# Shaping a minibinder against a CoA-binding protein

The target was a CoA-binding protein from a Gammaproteobacteria bacterium.

Target sequence: MVVSITEGEIRNIFNNVKRVAVVGLSDKPWMPSVSISWYFDEIYDVVPVNPKHVELMDRPCYPSLADVPGQVDMAVIFQRSEEVPRHVDAAIAKGVRYFWMQSGIRNRAARDRLEAAGLFVVEDRCSKVDHMMLSR

Starting binder sequence: MPYYLTRREIRRAIAALASMPPEKFEERLAEMLEYFRSGGYDSEFLAEILAEAFEAYLRRRNQ

Predicted complex (target, then binder):
């Protein structure tokens, strides 16, 4: 179902999240993935996911969503659109509820697989901007 | 809205760079300044960031 996400749906996501995995978090502190992670770290439990690093944000960085200990409510994706499908199986196996592709990132095949598995998918939106505008 | 850093986030990024070894600090600072330049920040702003970054770097080495 290709329908524009509503403000109510976005608010519902943010009200039901405790732990956020940031997939593709950069070690370059000026990059958007870092800015967004710093923002969410004041609100949620933020877990870095990136196979290139063992530590980011002074905490363990895990090679995949499947490797994160405990529950992950939302996965925020900073991967090029063609790389997104690599994370689908791990997100499903982990029981991720919300799969959020950041600005400029979208993948129809990944979305279809995730939605078929019951995950709620957001494409091509900045989660930090939406949170600032739609949450208190 | 674009992914612009707040002043607080810029200071936080500078602090992270300032804690790096000398060779890494210079490399990362150059990358950061180029990122800001390509994002439309003017040369006066870039000069301020450069000066602030080196000041922070030198301060850490003098503690």
């Amino acid at each position: 179902m290709v329908v524009s996400i509503t403000e109510g749906e976005i608010r519902n996501i943010f009200n039901n999240v405790k732990r956020v995995a940031v997939v593709g978090l950069s070690d370059k502190p000026w990059m958007p993935s870092v800015s967004i992670s710093w923002y969410f770290d004041e609100i949620y439990d933020v877990v870095p996911v990136n196979p290139k690093h063992v530590e980011l944000m002074d905490r363990p960085c895990y090679p995949s969503l499947a490797d994160v200990p405990g529950q992950v409510d939302m996965a925020v994706i900073f991967q090029r659109s063609e790389e997104v499908p690599r994370h689908v199986d791990a997100a499903i196996a982990k029981g991720v509820r919300y799969f959020w592709m950041q600005s400029g990132i979208r993948n129809r095949a990944a979305r279809d697989r995730l939605e078929a598995a019951g995950l709620f998918v957001v494409e091509d939106r900045c989660s930090k901007v939406d949170h600032m505008m739609l949450s208190r | 809205m674009p992914y612009y850093l707040t002043r607080r986030e810029i200071r936080r990024a500078i602090a992270a760079l300032a804690s790096m070894p000398p060779e890494k600090f210079e490399e990362r600072l150059a990358e950061m300044l180029e990122y800001f330049r390509s994002g439309g920040y003017d040369s006066e702003f870039l000069a301020e960031i450069l000066a602030e970054a080196f000041e922070a770097y030198l301060r850490r080495r003098n503690q």

All structures and outcomes here were computed rather than measured, and real binding may differ.

## The two helices facing target W30 and W38

Our first variant, A13V/R28S, came out far ahead of the starting design in the prediction. On the binder's first helix, A13 had touched only target P29, whereas the larger valine also reached W30 and W38. On the second helix, R28 had formed a salt bridge with target D27 but sat close to the like charge of target K28. Serine gave up both and kept the contact with target W30.

Around them, binder E31 gained a salt bridge with target K28 and binder F36 met target W30, while binder Y3, L5 and L17 lost contact with target P32, W30 and P29, respectively. Better nonpolar packing and less charge repulsion may both have helped, but we cannot divide the credit. The double mutant became the baseline.

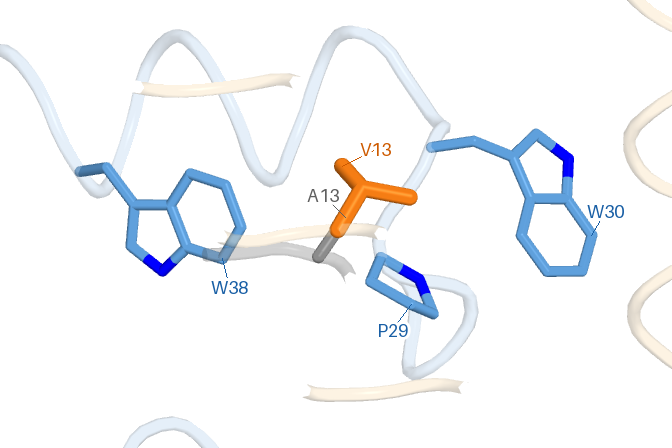
A13V beside target P29, W30 and W38, with the old side chain in gray, the new one in orange and target residues in blue. In every panel, a dashed line is a polar contact in that particular model; some don't hold up in repeat predictions, and the text doesn't count them.

With R12V/E31Y, the modelled interface deteriorated sharply. Binder R12 had rested against target W38, and binder E31 had touched target W30 while pairing with K28. The variant could not be placed reliably on the target, so we cannot say which loss mattered more. Neither mutation was kept.

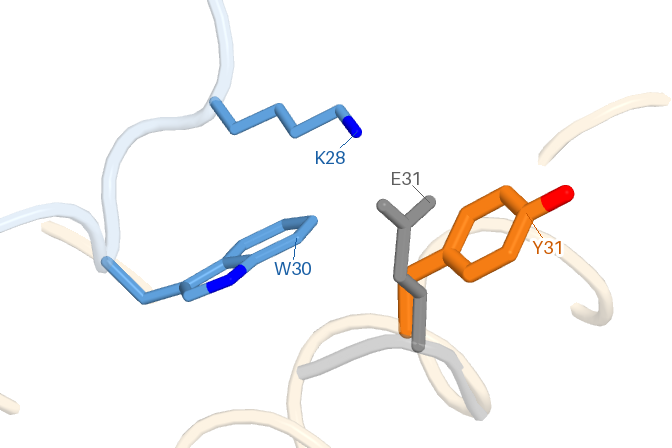
E31Y near target K28 and W30, with the variant superimposed on the baseline pose.

A16I, on the first helix, was predicted to be beneficial. Alanine had reached only target P29; isoleucine kept that contact and extended to W38. A larger hydrocarbon side chain plausibly covered these ring surfaces better. The mutation joined A13V/R28S in the baseline.

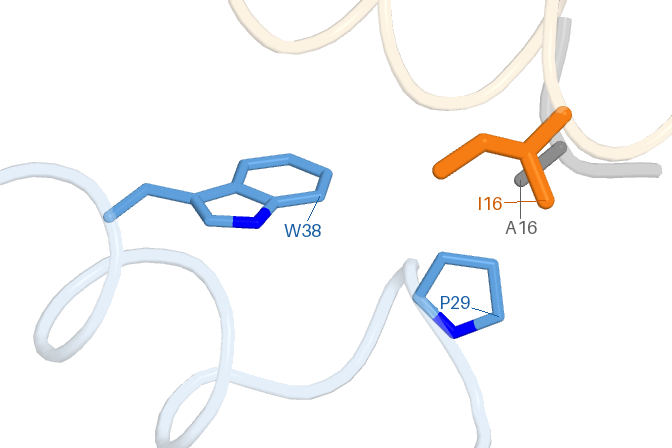
A16I with target P29 and W38.

## The binder's opening loop and first helix

Y3F, in the loop before the first helix, was predicted to be neutral. The tyrosine had no consistent partner in the baseline, while phenylalanine lay against target P32, S35 and I36. Next door, however, binder Y4 lost its contact with target P32 and its hydrogen bonds to W30 and S35. One aromatic residue seemed to gain at its neighbour's expense, and the baseline kept Y3.

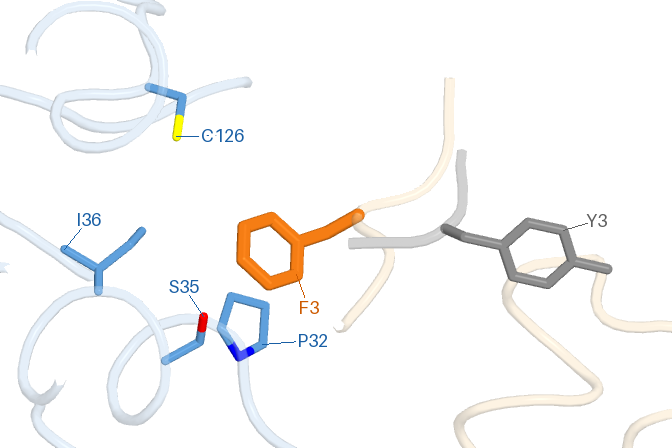
Y3F with target P32, S35, I36 and C126, the earlier binder overlaid on the new pose.

E9V came out far behind in the prediction. From the first helix, the glutamate had hydrogen-bonded to target S35, leaned on W38 and formed a salt bridge with K128. Valine, short and nonpolar, only grazed S35 and K128. Binder Y4 also lost its backbone hydrogen bonds to those residues, and binder R8 its salt bridge with target E42, suggesting that E9 supported a wider polar network. The glutamate stayed.

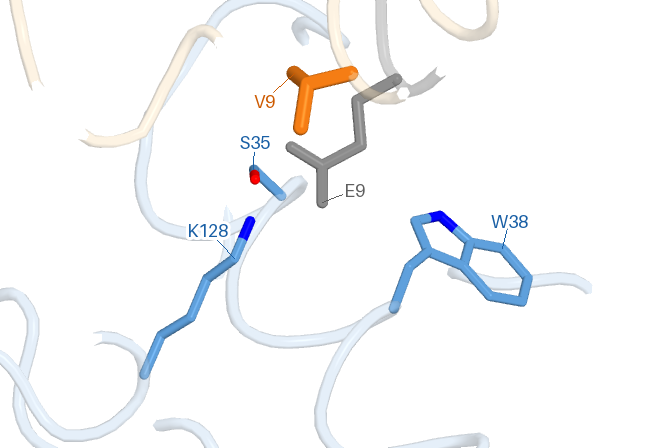
E9V with target S35, W38 and K128.

R7P left the modelled interface about as good as before. Neither residue made a lasting contact with the target. Proline often disrupts a helix, but this position lay near the start of the first one, where it is usually easier to accommodate. The mutation was not carried forward.

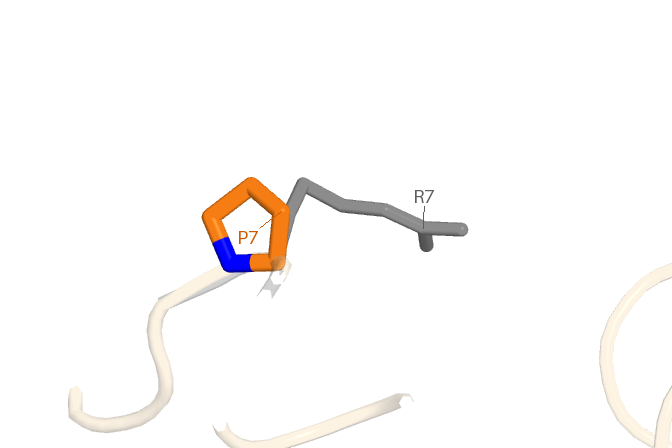
R7P, with no target residue near enough to be drawn.

R12F was predicted to be strongly deleterious and was dropped. An aromatic ring might seem a natural partner for target W38, yet phenylalanine found no stable contact where arginine had lain against that tryptophan. Along the same helix, binder R8 lost its salt bridge with target E42, E9 its hydrogen bond to target S35, and V13 its contact with target W38.

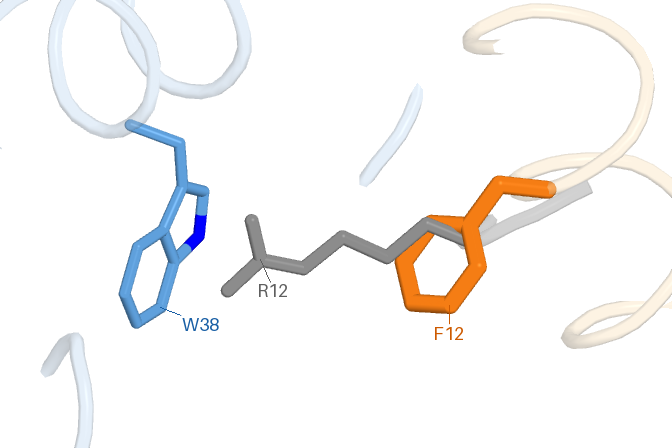
R12F beside target W38.

R12Y came out behind the baseline too, though by a smaller margin. Tyrosine likewise failed to engage the target, and the same neighbouring interactions disappeared. Together, these results suggested that arginine's flexible chain and flat, charged tip suited target W38 in a way that a stiff ring could not copy. R12 remained.

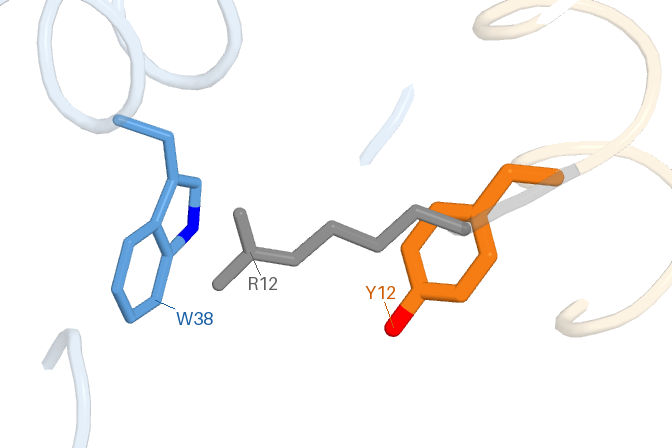
R12Y beside target W38.

## Around the target's K28 to M31 loop

For L17K, on the first helix, the prediction was much worse than for the baseline. Leucine had touched target W30, and with lysine no dependable arrangement of the complex emerged. The likely cost was putting a charge where a nonpolar side chain had covered the tryptophan. The variant was set aside.

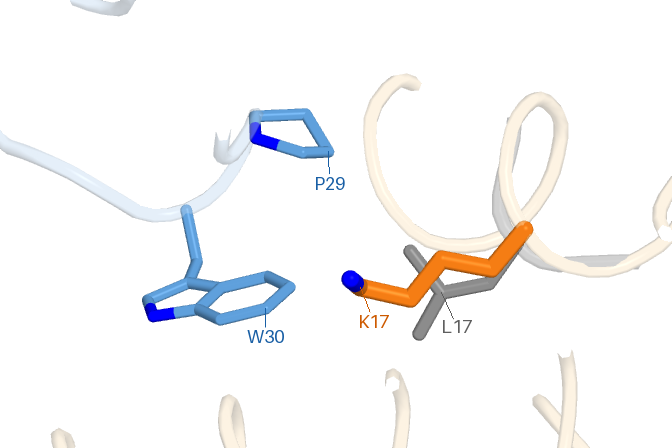
L17K near target P29 and W30, with the variant superimposed on the baseline pose.

On the second helix, E31V caused a large deterioration in the modelled interface and was discarded. Glutamate had contacted target K28 and W30 and formed a salt bridge with the lysine. Valine could offer no such charge pairing, and the binder's placement became uncertain. So a mutation at position 31 could do serious damage even with binder R12 intact.

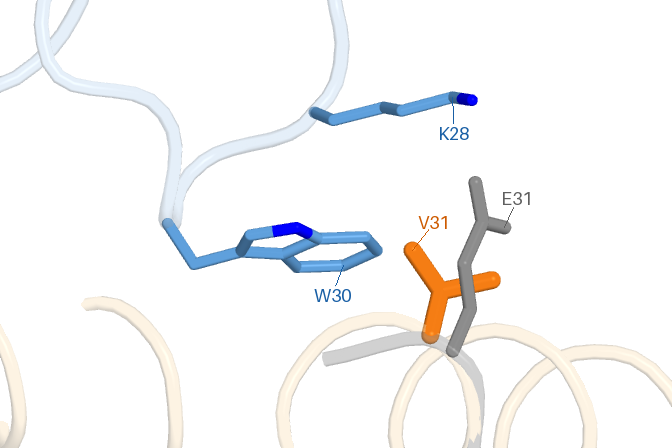
E31V near target K28 and W30, with the variant overlaid on the baseline pose.

E31D finished about level with the baseline in the prediction. The shorter aspartate still touched target W30 but lost the salt bridge with K28. Meanwhile, binder Y3 picked up target C126, and binder Y4 settled against target M31 and S35. That particular salt bridge therefore appeared dispensable: perhaps an acidic or polar side chain was enough, or the new loop contacts compensated. The baseline retained E31.

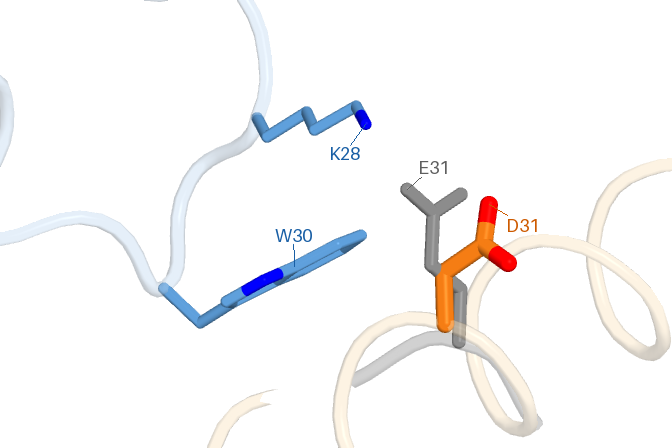
E31D with target K28 and W30.

L17E was predicted to be highly deleterious. With glutamate replacing the leucine that met target W30, the binder had no trustworthy position on the target. Both signs of charge had now fared badly here, which pointed to a need for hydrophobic character, and leucine stayed.

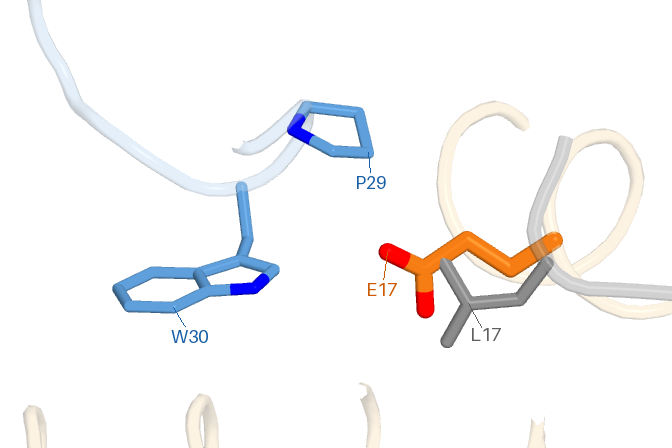
L17E with target P29 and W30.

V13N fell far behind in the prediction and was not kept. Valine had sat among target P29, W30 and W38, whereas the asparagine variant could not be positioned with any certainty. The two side chains are of broadly similar size, so polarity was the more likely problem. An amide gives up favourable interactions with water when it enters such a nonpolar site.

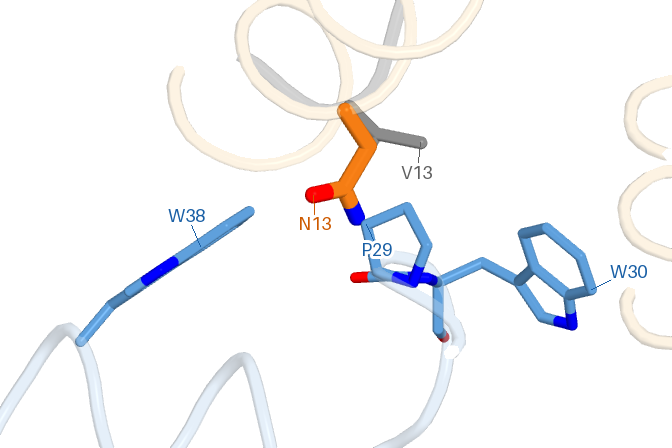
V13N among target P29, W30 and W38, with the variant superimposed on the baseline pose.

With S28M, on the second helix, the modelled interface deteriorated greatly. Serine had touched only target W30, and methionine added K28. Yet binder Y4 lost its hydrogen bonds to target W30 and S35, along with its contact with target P32, which binder Y3 now touched. The extra bulk may have disturbed how the binder was seated, so that a local gain came at a larger cost elsewhere. The baseline was unchanged.

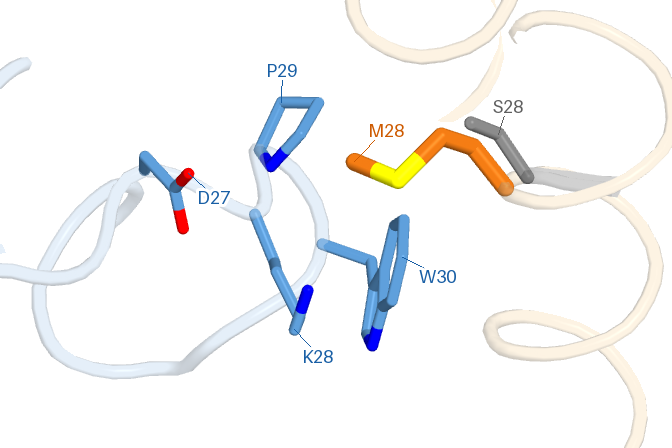
S28M with target D27, K28, P29 and W30.

S28Y also came out far behind in the prediction. Tyrosine spread across target K28, P29 and W30, and the binder shifted. Binder L17 reached target P29 and binder Y41 hydrogen-bonded to the backbone of target W30, but Y4 lost the same interactions as with methionine. Both results fitted the idea that position 28 had room only for a small residue, and serine was retained.

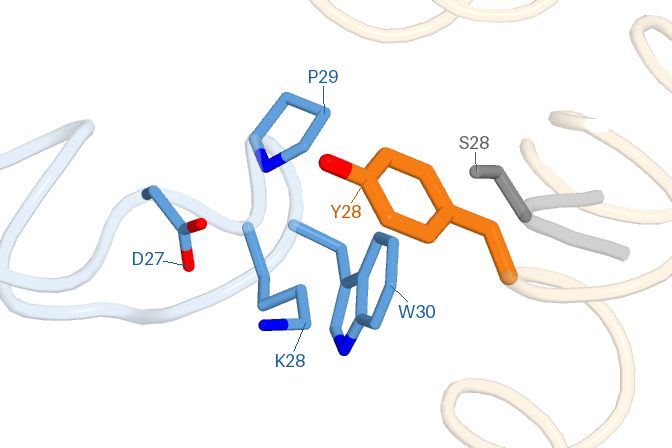
S28Y with target D27, K28, P29 and W30.

M32N, a turn further along the second helix, was predicted to be severely deleterious. Methionine had lain against target W30, and with asparagine the complex had no reliable geometry. A short, polar amide was presumably a poor substitute for a flexible, sulfur-containing chain that could mould itself to the ring. M32 stayed.

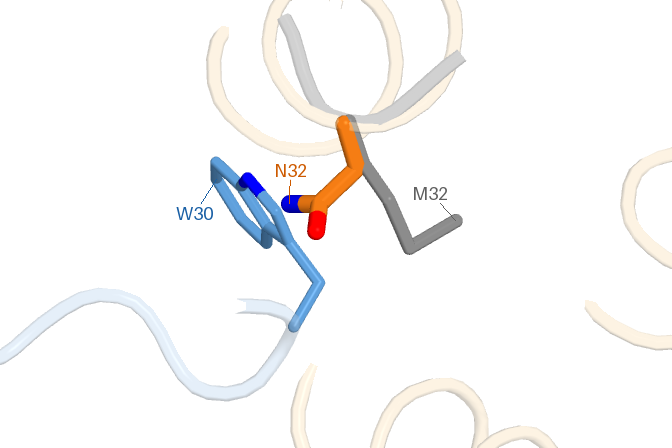
M32N beside target W30, with the variant overlaid on the baseline pose.

With F36L, also on the second helix, the modelled interface improved. Phenylalanine had touched target W30, while leucine had no persistent target contact. Binder Y4 and E9 gained packing against target S35, although Y4 lost its backbone hydrogen bond to it. These contacts did not clearly explain the gain; the smaller side chain may have let its surroundings settle. F36L entered the baseline.

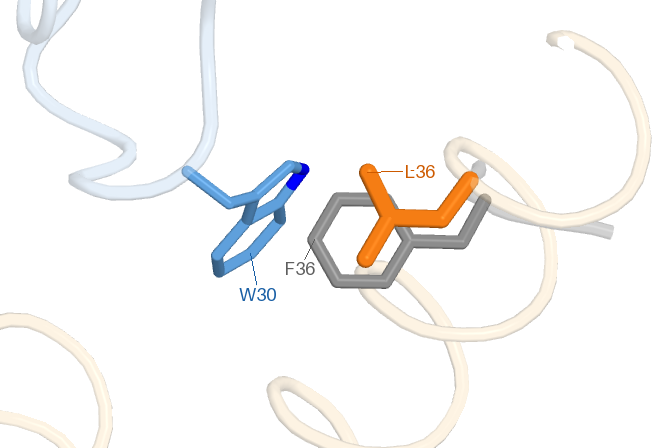
F36L beside target W30.

## The patch at target S35 and K128

Y4R, in the binder's opening loop, came out far behind this new baseline in the prediction. Tyrosine had rested against target P32 and S35, hydrogen-bonded to the backbone of W30, and used its own backbone to bond with K128. Arginine held none of these interactions. Binder Y3 moved onto target P32 and S35, but binder E9 lost packing against target S35 and W38, and binder Y35 lost target P32. The tyrosine seemed to anchor the loop in a way its neighbour could not, and it was kept.

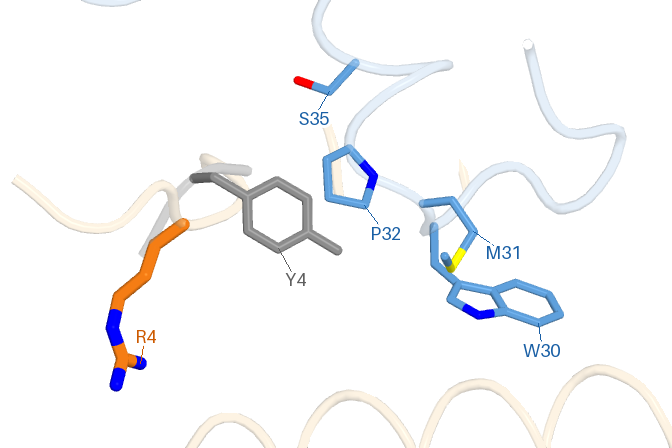
Y4R with target W30, M31, P32 and S35.

The charge reversal E9K was predicted to be strongly deleterious. Glutamate had engaged target S35 and W38 and paired with K128; with lysine, no credible placement of the binder was found. Repulsion from target K128 was a plausible cause, though E9V had shown that losing the glutamate was costly even without adding a positive charge. The mutation was rejected.

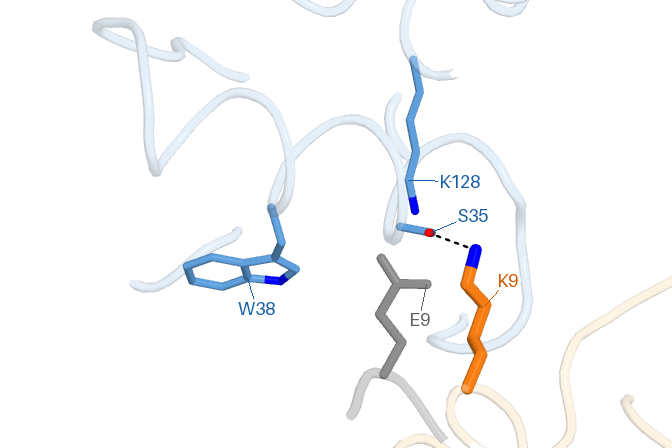
E9K near target S35, W38 and K128, with the variant superimposed on the baseline pose.

## The interface as a whole

The best design overall was A13V/A16I/R28S/F36L. It came out far ahead of the starting binder in the prediction, and its interface was modelled with confidence.

Final binder sequence: MPYYLTRREIRRVIAILASMPPEKFEESLAEMLEYLRSGGYDSEFLAEILAEAFEAYLRRRNQ

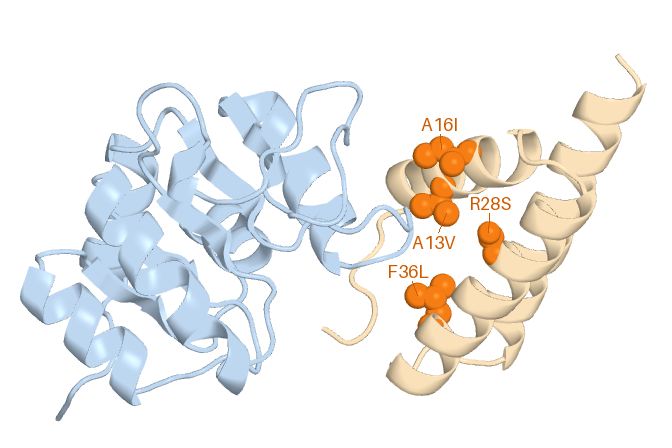
The final complex, with the target in pale blue, the binder in pale orange and the side chains that differ from the start as orange spheres.

So what did this target want from a binder? The predictions favoured nonpolar cover for target P29, W30 and W38, supplied by branched hydrophobic residues at binder positions 13, 16 and 17 and methionine at 32. Binder Y35 also lay across target W30, M31 and P32, although it was never varied. Nearby, a small serine was preferred at binder position 28, and leucine over phenylalanine at 36.

Around that core, the predictions favoured specific partners: tyrosine at binder position 4 for packing and hydrogen bonds, glutamate at 9 for target S35 and K128, and arginine at 12 against target W38. Either acidic residue served at binder position 31. Binder R8 paired with target E42, but its importance was not tested directly.

The changes to avoid, according to the predictions, were charges or polar amides in the hydrophobic core, bulk at binder position 28, aromatic rings at 12, valine at 31, and the loss of Y4 or E9. A new contact was worth judging by what happened around it, because several side chains that touched more of the target did so while the binder lost its hold elsewhere.